The target is an adhesin from Pseudomonadota, or possibly one domain of it: MAGDVEKGTTGEAGSVTGGRPTPKQSEIDVGNDLPEGAIPQPSFKDGESVPYGTPGSVRPDYCVGNICSIEVKNYNIETNSSGLIDNVSKQAIQRAENLPDGMVQDIVIDTRGQSVTQVQRDIIKEVIIAKSGGIIKSNNIRFR

The starting binder is a nanobody (VHH) of 112 residues: EVQLVESGGGLVQAGGSLRLSCVASGIIKGMIMMAWYRQPPGNERDWVATILRRRIIYADSVKGRFTVSRDNAKNTLYLQMNSLEPEDTATYYCWDLRNYIWGQGTLVTVSS

Modelled complex:
Amino acid sequence: MAGDVEKGTTGEAGSVTGGRPTPKQSEIDVGNDLPEGAIPQPSFKDGESVPYGTPGSVRPDYCVGNICSIEVKNYNIETNSSGLIDNVSKQAIQRAENLPDGMVQDIVIDTRGQSVTQVQRDIIKEVIIAKSGGIIKSNNIRFR
Amino acid sequence: EVQLVESGGGLVQAGGSLRLSCVASGIIKGMIMMAWYRQPPGNERDWVATILRRRIIYADSVKGRFTVSRDNAKNTLYLQMNSLEPEDTATYYCWDLRNYIWGQGTLVTVSS
């Protein structure tokens, strides 16, 4: 084995198991729903756009206009909703240090292939809003 | 190292007002990411309001009654609370979002 990856193949059966998309497929599917002109993986530091790979920068999955932190999450809600909440909240705070002022952070939670109730969705939203200090607003948390 | 000390809590009648202060010590970059939280007796901490650079964001339950301000020269964050209701009874905390540091809290009791 050459120590480098044989990752040139998505053909490691590339199939979706259990009817849930992979995290990468979730990101792709959300990107496909965005309007023309969406910018994938832009980089920001200290309120300014910076080159990809700049140390200390943040890189949301997509930006569209001044909604410049679209983040796609694919967590198992039944087994790890607390991990989702903690991750989203902490990352929102970290991004807020580096995104330009006035940008909106939008969170898409992909729950396809899962049975998630409206009560669970409401609780997840409430806790994310509280733990993010209101940086994430209710109308910027979407379930797919 | 950053330390946060809240003050200004006390007993007040419904309809009254209080102003809370949060004094920060240590290196603070102008208190640009700070928040107020409250913990009602026997309950979890609830978010109240956040300063995020130039924006101030309020929870719906306090919007129009509470006002956040800051004095960067004094490293002090304020929470002006007006039209207080018994449901506002809680220990109030300031929170430094960037450094993940809580203050010790100050108790506000609103009597009917």
């Amino acid at each position: 084995m050459a120590g480098d990856v044989e990752k040139g193949t998505t053909g490691e059966a590339g199939s979706v198991t259990g009817g849930r998309p992979t995290p990468k497929q979730s990101e792709i599917d959300v990107g496909n729903d965005l309007p023309e002109g969406a910018i994938p993986q832009p980089s920001f530091k200290d309120g300014e756009s910076v080159p990809y790979g700049t140390p200390g920068s943040v890189r949301p999955d997509y930006c569209v206009g001044n909604i410049c932190s679209i983040e796609v999450k694919n967590y198992n809600i039944e087994t790890n909703s607390s991990g989702l909440i903690d991750n989203v909240s902490k990352q929102a705070i970290q991004r807020a240090e580096n995104l330009p002022d006035g940008m909106v952070q939008d969170i898409v939670i992909d729950t396809r292939g899962q049975s998630v109730t409206q009560v669970q969705r409401d609780i997840i939203k409430e806790v994310i809003i509280a733990k993010s200090g209101g940086i994430i607003k209710s109308n910027n948390i979407r379930f797919r | 190292e950053v330390q946060l000390v809240e003050s200004g809590g006390g007993l007040v009648q419904a309809g009254g007002s209080l102003r809370l202060s949060c004094v920060a010590s240590g290196i603070i970059k102008g208190m640009i990411m700070m928040a107020w939280y409250r913990q009602p007796p026997g309950n979890e901490r609830d978010w109240v309001a956040t300063i995020l650079r130039r924006r101030i964001i309020y929870a719906d339950s306090v919007k129009g009654r509470f006002t956040v301000s800051r004095d960067n020269a004094k490293n002090t964050l304020y929470l002006q609370m007006n039209s207080l209701e018994p449901e506002d009874t809680a220990t109030y905390y300031c929170w430094d979002l960037r450094n993940y540091i809580w203050g010790q809290g100050t108790l506000v009791t609103v009597s009917s």

The site combines helical residues of the target (I93, A96, E97, N98 and A130 to S132) with loop residues (L99, D101, G102, G133 to I135 and K137). Numbering runs sequentially along each chain and follows no antibody scheme. All structures and binding effects described here are computed, and none has been measured.

At the outset, the binder's framework residues Y37 and W47, with T50 of CDR2, hydrogen-bond to the target backbone at A130 and G133. Binder M33 and L97 rest against target I93, and binder L52 against target A96. Binder R53 and R54 form salt bridges with target D101, and binder R98 with target E97. Each step edits the working design, the best binder so far, and is compared with it.

The first step, I32K in CDR1, leaves predicted binding about the same. Neither isoleucine nor lysine holds a steady contact with the target, so the new charge has no evident partner. Elsewhere, binder W47 loses touch with target I129 and binder R54 loses its salt bridge, at no apparent cost. The edit is not kept.

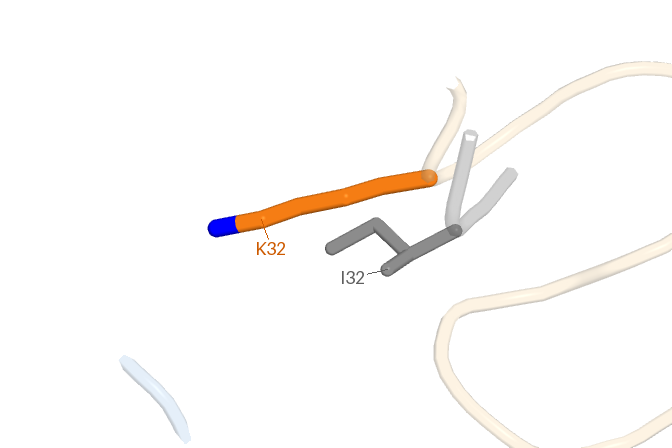
The binder's I32K edit, with the old side chain gray and the new one orange; target residues are blue in the close-ups, but none is near enough to appear here. Only one of the repeated predictions is pictured each time, with dashes for its possible hydrogen bonds; only those that persist from model to model count as bonds in the text.

Combining R54Q, I57Y and R98D is predicted to weaken binding greatly. The variant cannot be placed on the target with confidence, so only the old contacts offer guidance. Binder R54 and R98 pair with target D101 and E97, while binder I57 only grazes target G134. Removing both positive charges and putting an acid near E97 may well be responsible, though the tyrosine cannot be cleared.

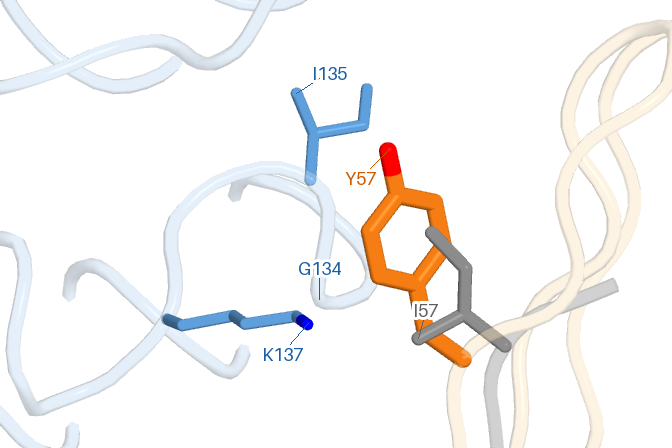
The binder's I57Y edit, shown with target G134, I135 and K137.

With L52M, I57F and R98K, the design is inferior by the score and again has no reliable pose. These edits are chemically milder: the side chain against target A96 stays hydrophobic, and the partner of target E97 stays positive. Shape may therefore matter as well as chemical class, but the cost cannot be assigned to one edit. The starting sequence remains the working design.

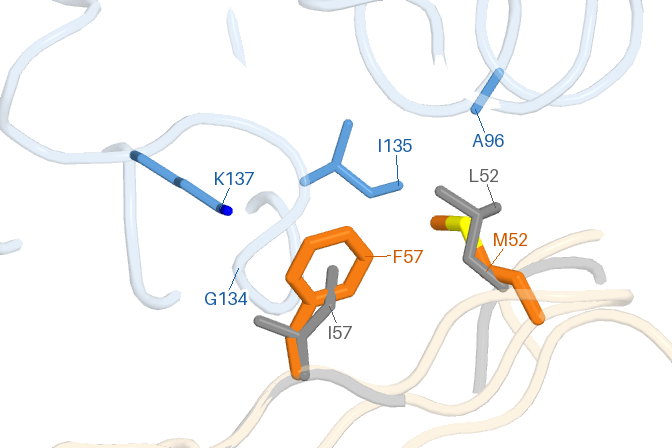
The binder's L52M and I57F edits near target A96, G134, I135 and K137, with the variant laid onto the earlier pose.

The next step makes L52Y, I56K and I57L in CDR2, and the modelled interaction gets stronger. Binder Y52 keeps the leucine's contact with target A96 and also reaches target I135, which binder L57 now meets too. K56, like the isoleucine before it, has no steady partner. Binder R53 gains a hydrogen bond to the backbone of target L99 and binder Y100 settles against target K90, while binder W47 leaves target I129. Better coverage of the hydrophobic I135 is a plausible explanation, although no edit is isolated. All three enter the working design.

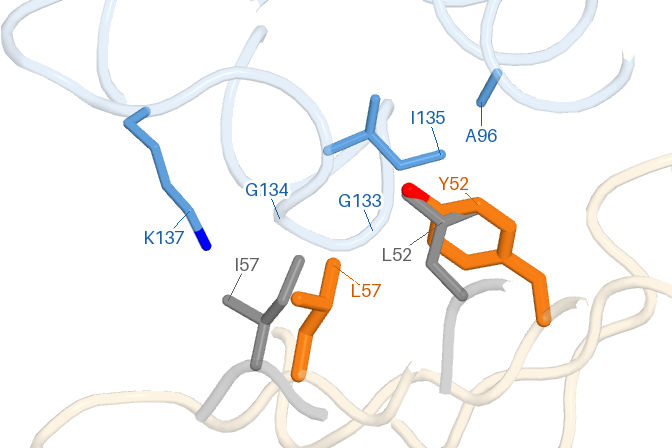
The binder's I57L and L52Y edits, with target A96, G133 to I135 and K137.

Y52L, R53K and L97R together are predicted to impair binding. The pose shifts, and the restored leucine touches target A96 but not I135. Binder K53 holds none of the arginine's contacts, and binder R55 takes over the bonds to target L99 and D101. Binder R97 still lies against target I93 and adds a hydrogen bond to the backbone of target K131, but binder M33 and R98 both lose target E97. The new contacts apparently fail to repay these losses, and the edits are dropped.

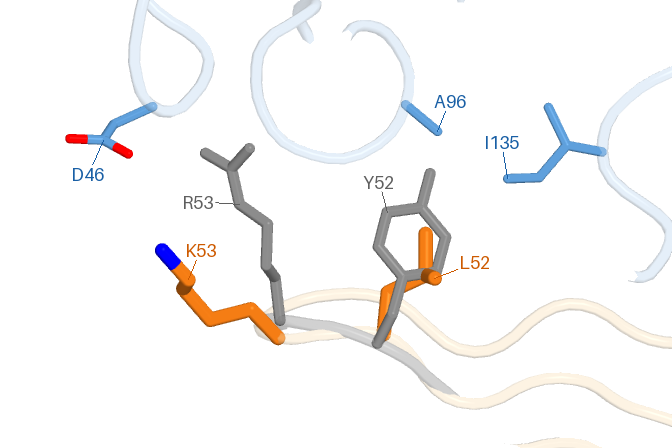
The binder's R53K and Y52L edits near target D46, A96 and I135, with the old binder laid onto the new pose.

The set R53Y, L97Y and Y100E is far inferior by the score, with no trustworthy pose. In the working design, binder R53 bonds to the backbone of target A96, E97 and L99 and pairs with D101. Tyrosine cannot supply that charge, which is one likely cost. The two CDR3 edits also disturb contacts with target I93 and K90, and their share is unknown.

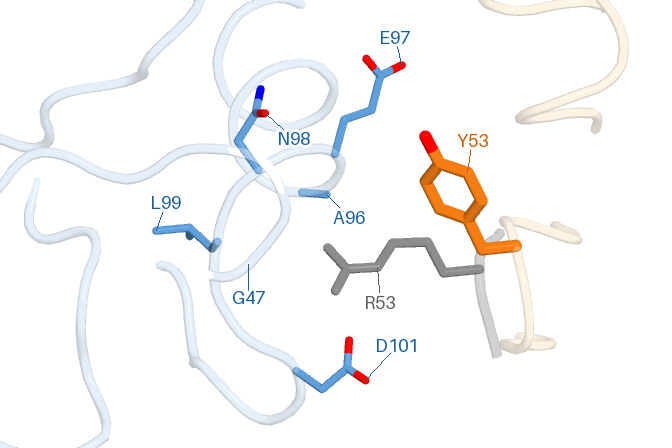
The binder's R53Y edit, with target G47, A96 to L99 and D101.

Pairing Y52N with L97F makes the modelled interaction much weaker, and no dependable pose emerges. Asparagine is probably too small and polar to span target A96 and I135 as the tyrosine does. Phenylalanine remains hydrophobic but may be too bulky for the leucine's place beside target I93. Either edit could account for the result.

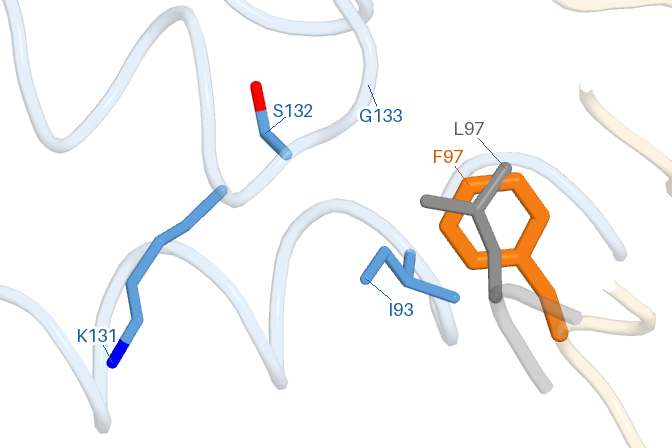
The binder's L97F edit, with target I93 and K131 to G133.

R54Y with Y100I produces no appreciable change in the score. Binder R54 is only in marginal contact with target D101 by this stage, and the tyrosine lies against that residue instead. Binder I100 gives up the contact that Y100 makes with target K90. Both positions seem tolerant, unless a gain and a loss cancel, and the working design stays as it is.

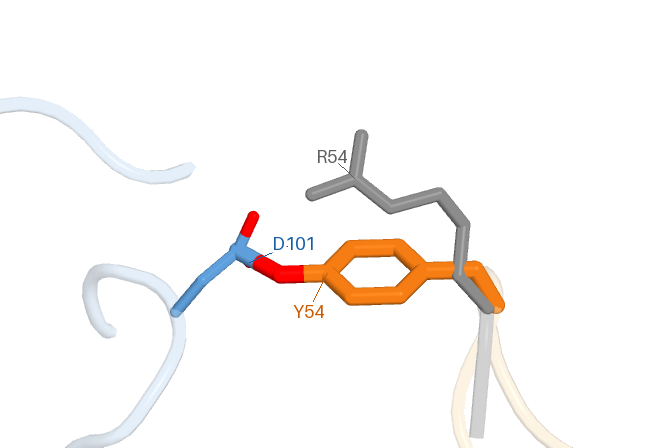
The binder's R54Y edit beside target D101.

Introducing I32P, R54K and L97Y is predicted to impair binding severely, and the pose becomes uncertain. Binder I32 and R54 only brush target E97 and D101, whereas binder L97 sits firmly against target I93. An aromatic ring at position 97 is again a suspect, but proline could also distort CDR1 immediately before the interface residue M33.

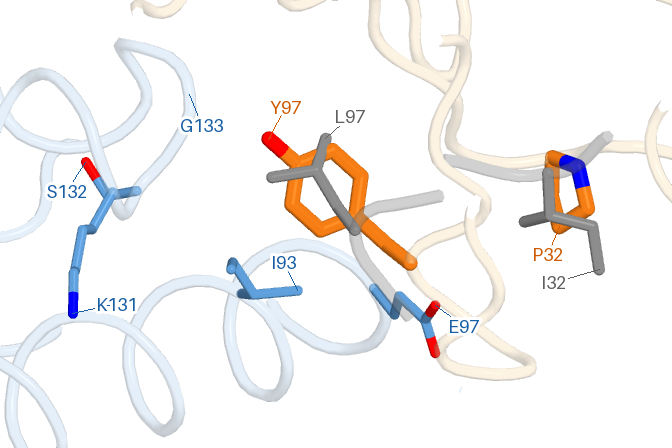
The binder's L97Y and I32P edits, with target I93, E97 and K131 to G133.

After I32D, R53V and Y100K, the modelled interaction is far weaker and has no credible geometry. Valine can neither donate side-chain hydrogen bonds nor pair with target D101, as binder R53 does. The other edits place an acid near target E97 and a base near target K90, so repulsion between like charges may add to the loss.

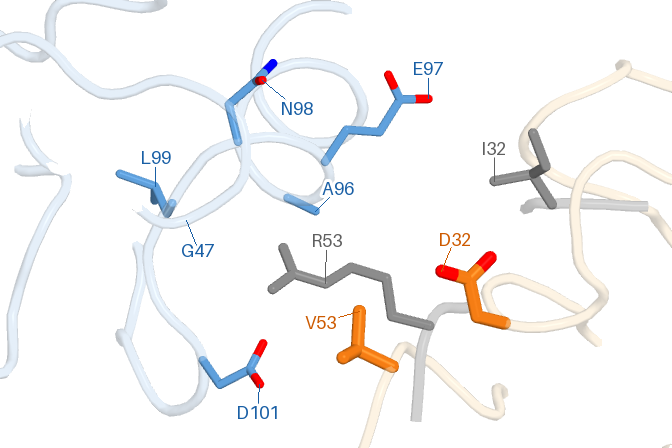
The binder's R53V and I32D edits, with target G47, A96 to L99 and D101.

Three CDR2 edits, T50I, Y52M and L57I, are predicted to weaken binding sharply, and the binder is no longer reliably placed. Isoleucine lacks the hydroxyl that lets binder T50 bond to the backbone of target G133. The other two edits replace both side chains that cover target I135. The variant thus alters a polar anchor and the neighbouring hydrophobic patch at once, and their effects cannot be separated.

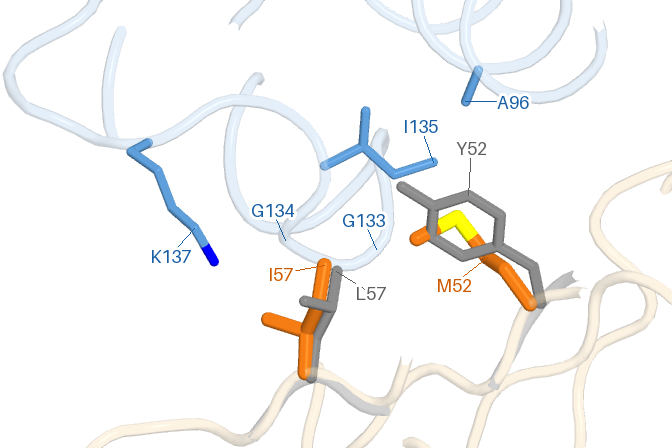
The binder's Y52M and L57I edits near target A96, G133 to I135 and K137, with the variant laid onto the earlier pose.

In CDR3, the combination L97F, R98D and Y100R proves far inferior by the score. No pose is convincing, but the old contacts suggest a mismatch of charges: the binder now offers aspartate to target E97 and arginine to target K90. The leucine against target I93 is also replaced by a ring once more.

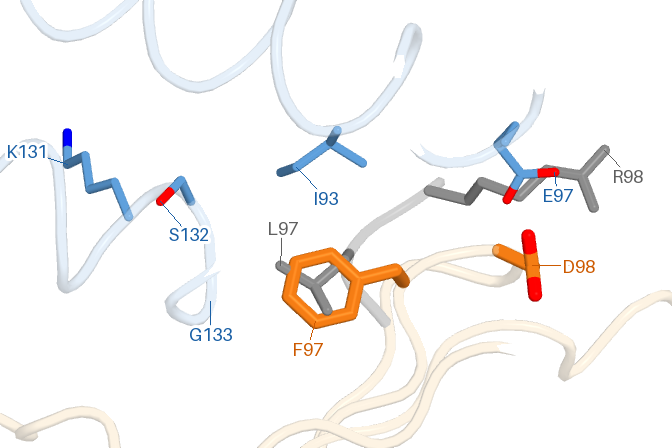
The binder's L97F and R98D edits, with target I93, E97 and K131 to G133.

R53S and L97T bring a large predicted loss of binding, again without a usable pose. Serine is uncharged and probably too short to reach the target backbone and D101 as the arginine does. Threonine offers target I93 less hydrophobic surface than leucine. Smaller side chains, at least in this pairing, fare no better than the aromatic ones.

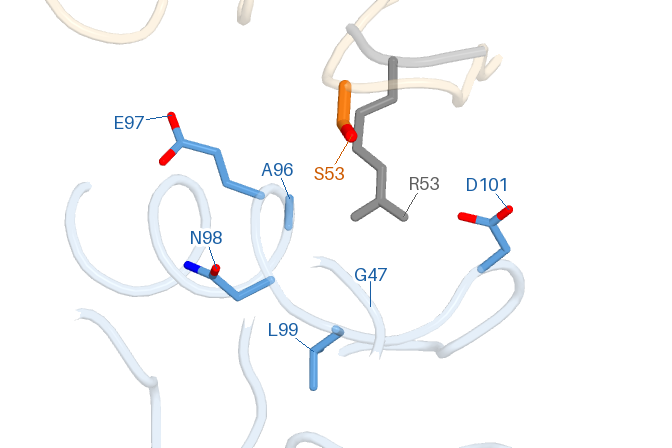
The binder's R53S edit, with target G47, A96 to L99 and D101.

When M33Y is joined with Y100H, the modelled interaction weakens greatly and the placement is unreliable. Binder M33 fits against both target I93 and E97, where a rigid ring may be harder to accommodate than a flexible chain. Since Y100 has already been replaced without evident harm, suspicion falls mainly on M33Y, though histidine is not tested alone.

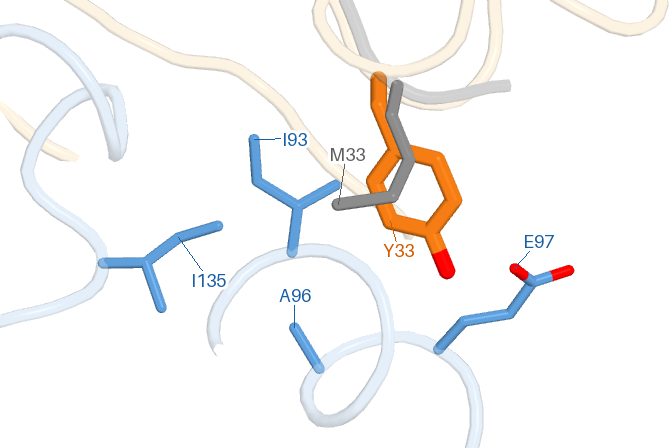
The binder's M33Y edit, with target I93, A96, E97 and I135.

The single edit Y100D is predicted to strengthen binding. The tyrosine's contact with target K90 disappears and the aspartate makes no steady contact, so the contacts do not explain the gain. A longer-range attraction to K90 is conceivable; the similar Y100E was tried only alongside edits at positions 53 and 97, which could have masked any benefit. D100 joins the working design.

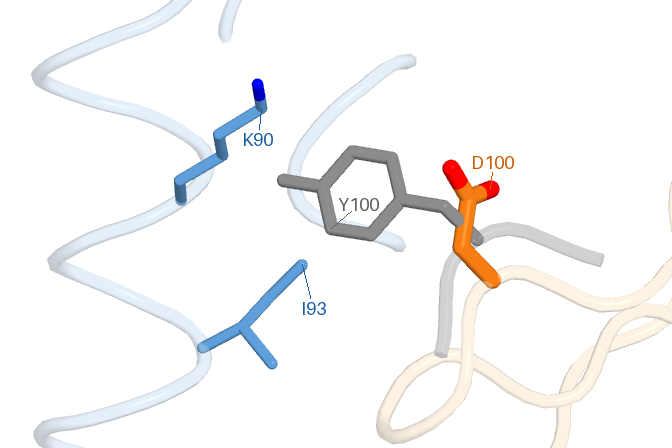
The binder's Y100D edit, with target K90 and I93.

I28G with R53K is superior by the score. Position 28, in CDR1, has no steady target contact before or after. Binder K53 keeps the arginine's salt bridge to target D101 and its hydrogen bonds to the backbone of E97 and L99. It also bonds to the backbone of A96 and lies against E97, contacts that the arginine no longer makes in the preceding design. The lysine may fit more closely here, but it lost its partners when combined with Y52L and L97R, so its value seems to depend on context. An indirect effect of the glycine is also possible. Both edits are kept.

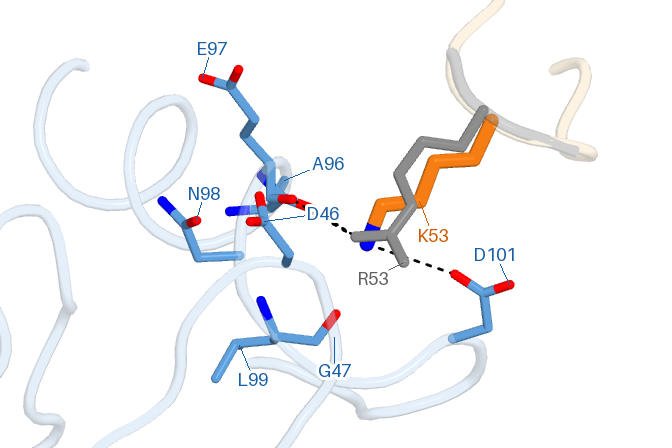
The binder's R53K edit, with target D46, G47, A96 to L99 and D101.

This design is the best overall, carrying I28G, L52Y, R53K, I56K, I57L and Y100D. It is far superior to the start by the score, although its predicted interface is only moderately confident.

Its sequence is: EVQLVESGGGLVQAGGSLRLSCVASGIGKGMIMMAWYRQPPGNERDWVATIYKRRKLYADSVKGRFTVSRDNAKNTLYLQMNSLEPEDTATYYCWDLRNDIWGQGTLVTVSS

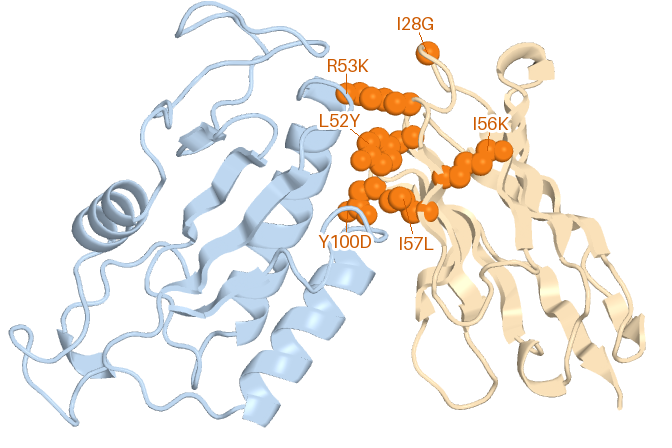
The whole final complex, with the target pale blue, the binder pale orange and the side chains that differ from the start as orange spheres.

Against this target, the predictions favor a binder that combines hydrophobic coverage with well-placed positive charge. Binder M33, W95 and L97 cover target I93, while Y52 and L57 cover the patch formed by target A96, G134 and I135. Binder Y37, W47 and T50 supply hydrogen bonds to the backbone of target A130 and G133. Position 53 calls for a long, positive side chain, lysine or arginine, that reaches both target D101 and the nearby backbone, and arginine at 98 pairs with target E97. Positions 32 and 54 appear more permissive, and at 100 aspartate is preferred to tyrosine. The changes to avoid, with the caution that each was tested only in combination, are an uncharged residue at 53, an acid at 98, a ring at 33, loss of the hydroxyl at 50, and replacement of Y52 or L97.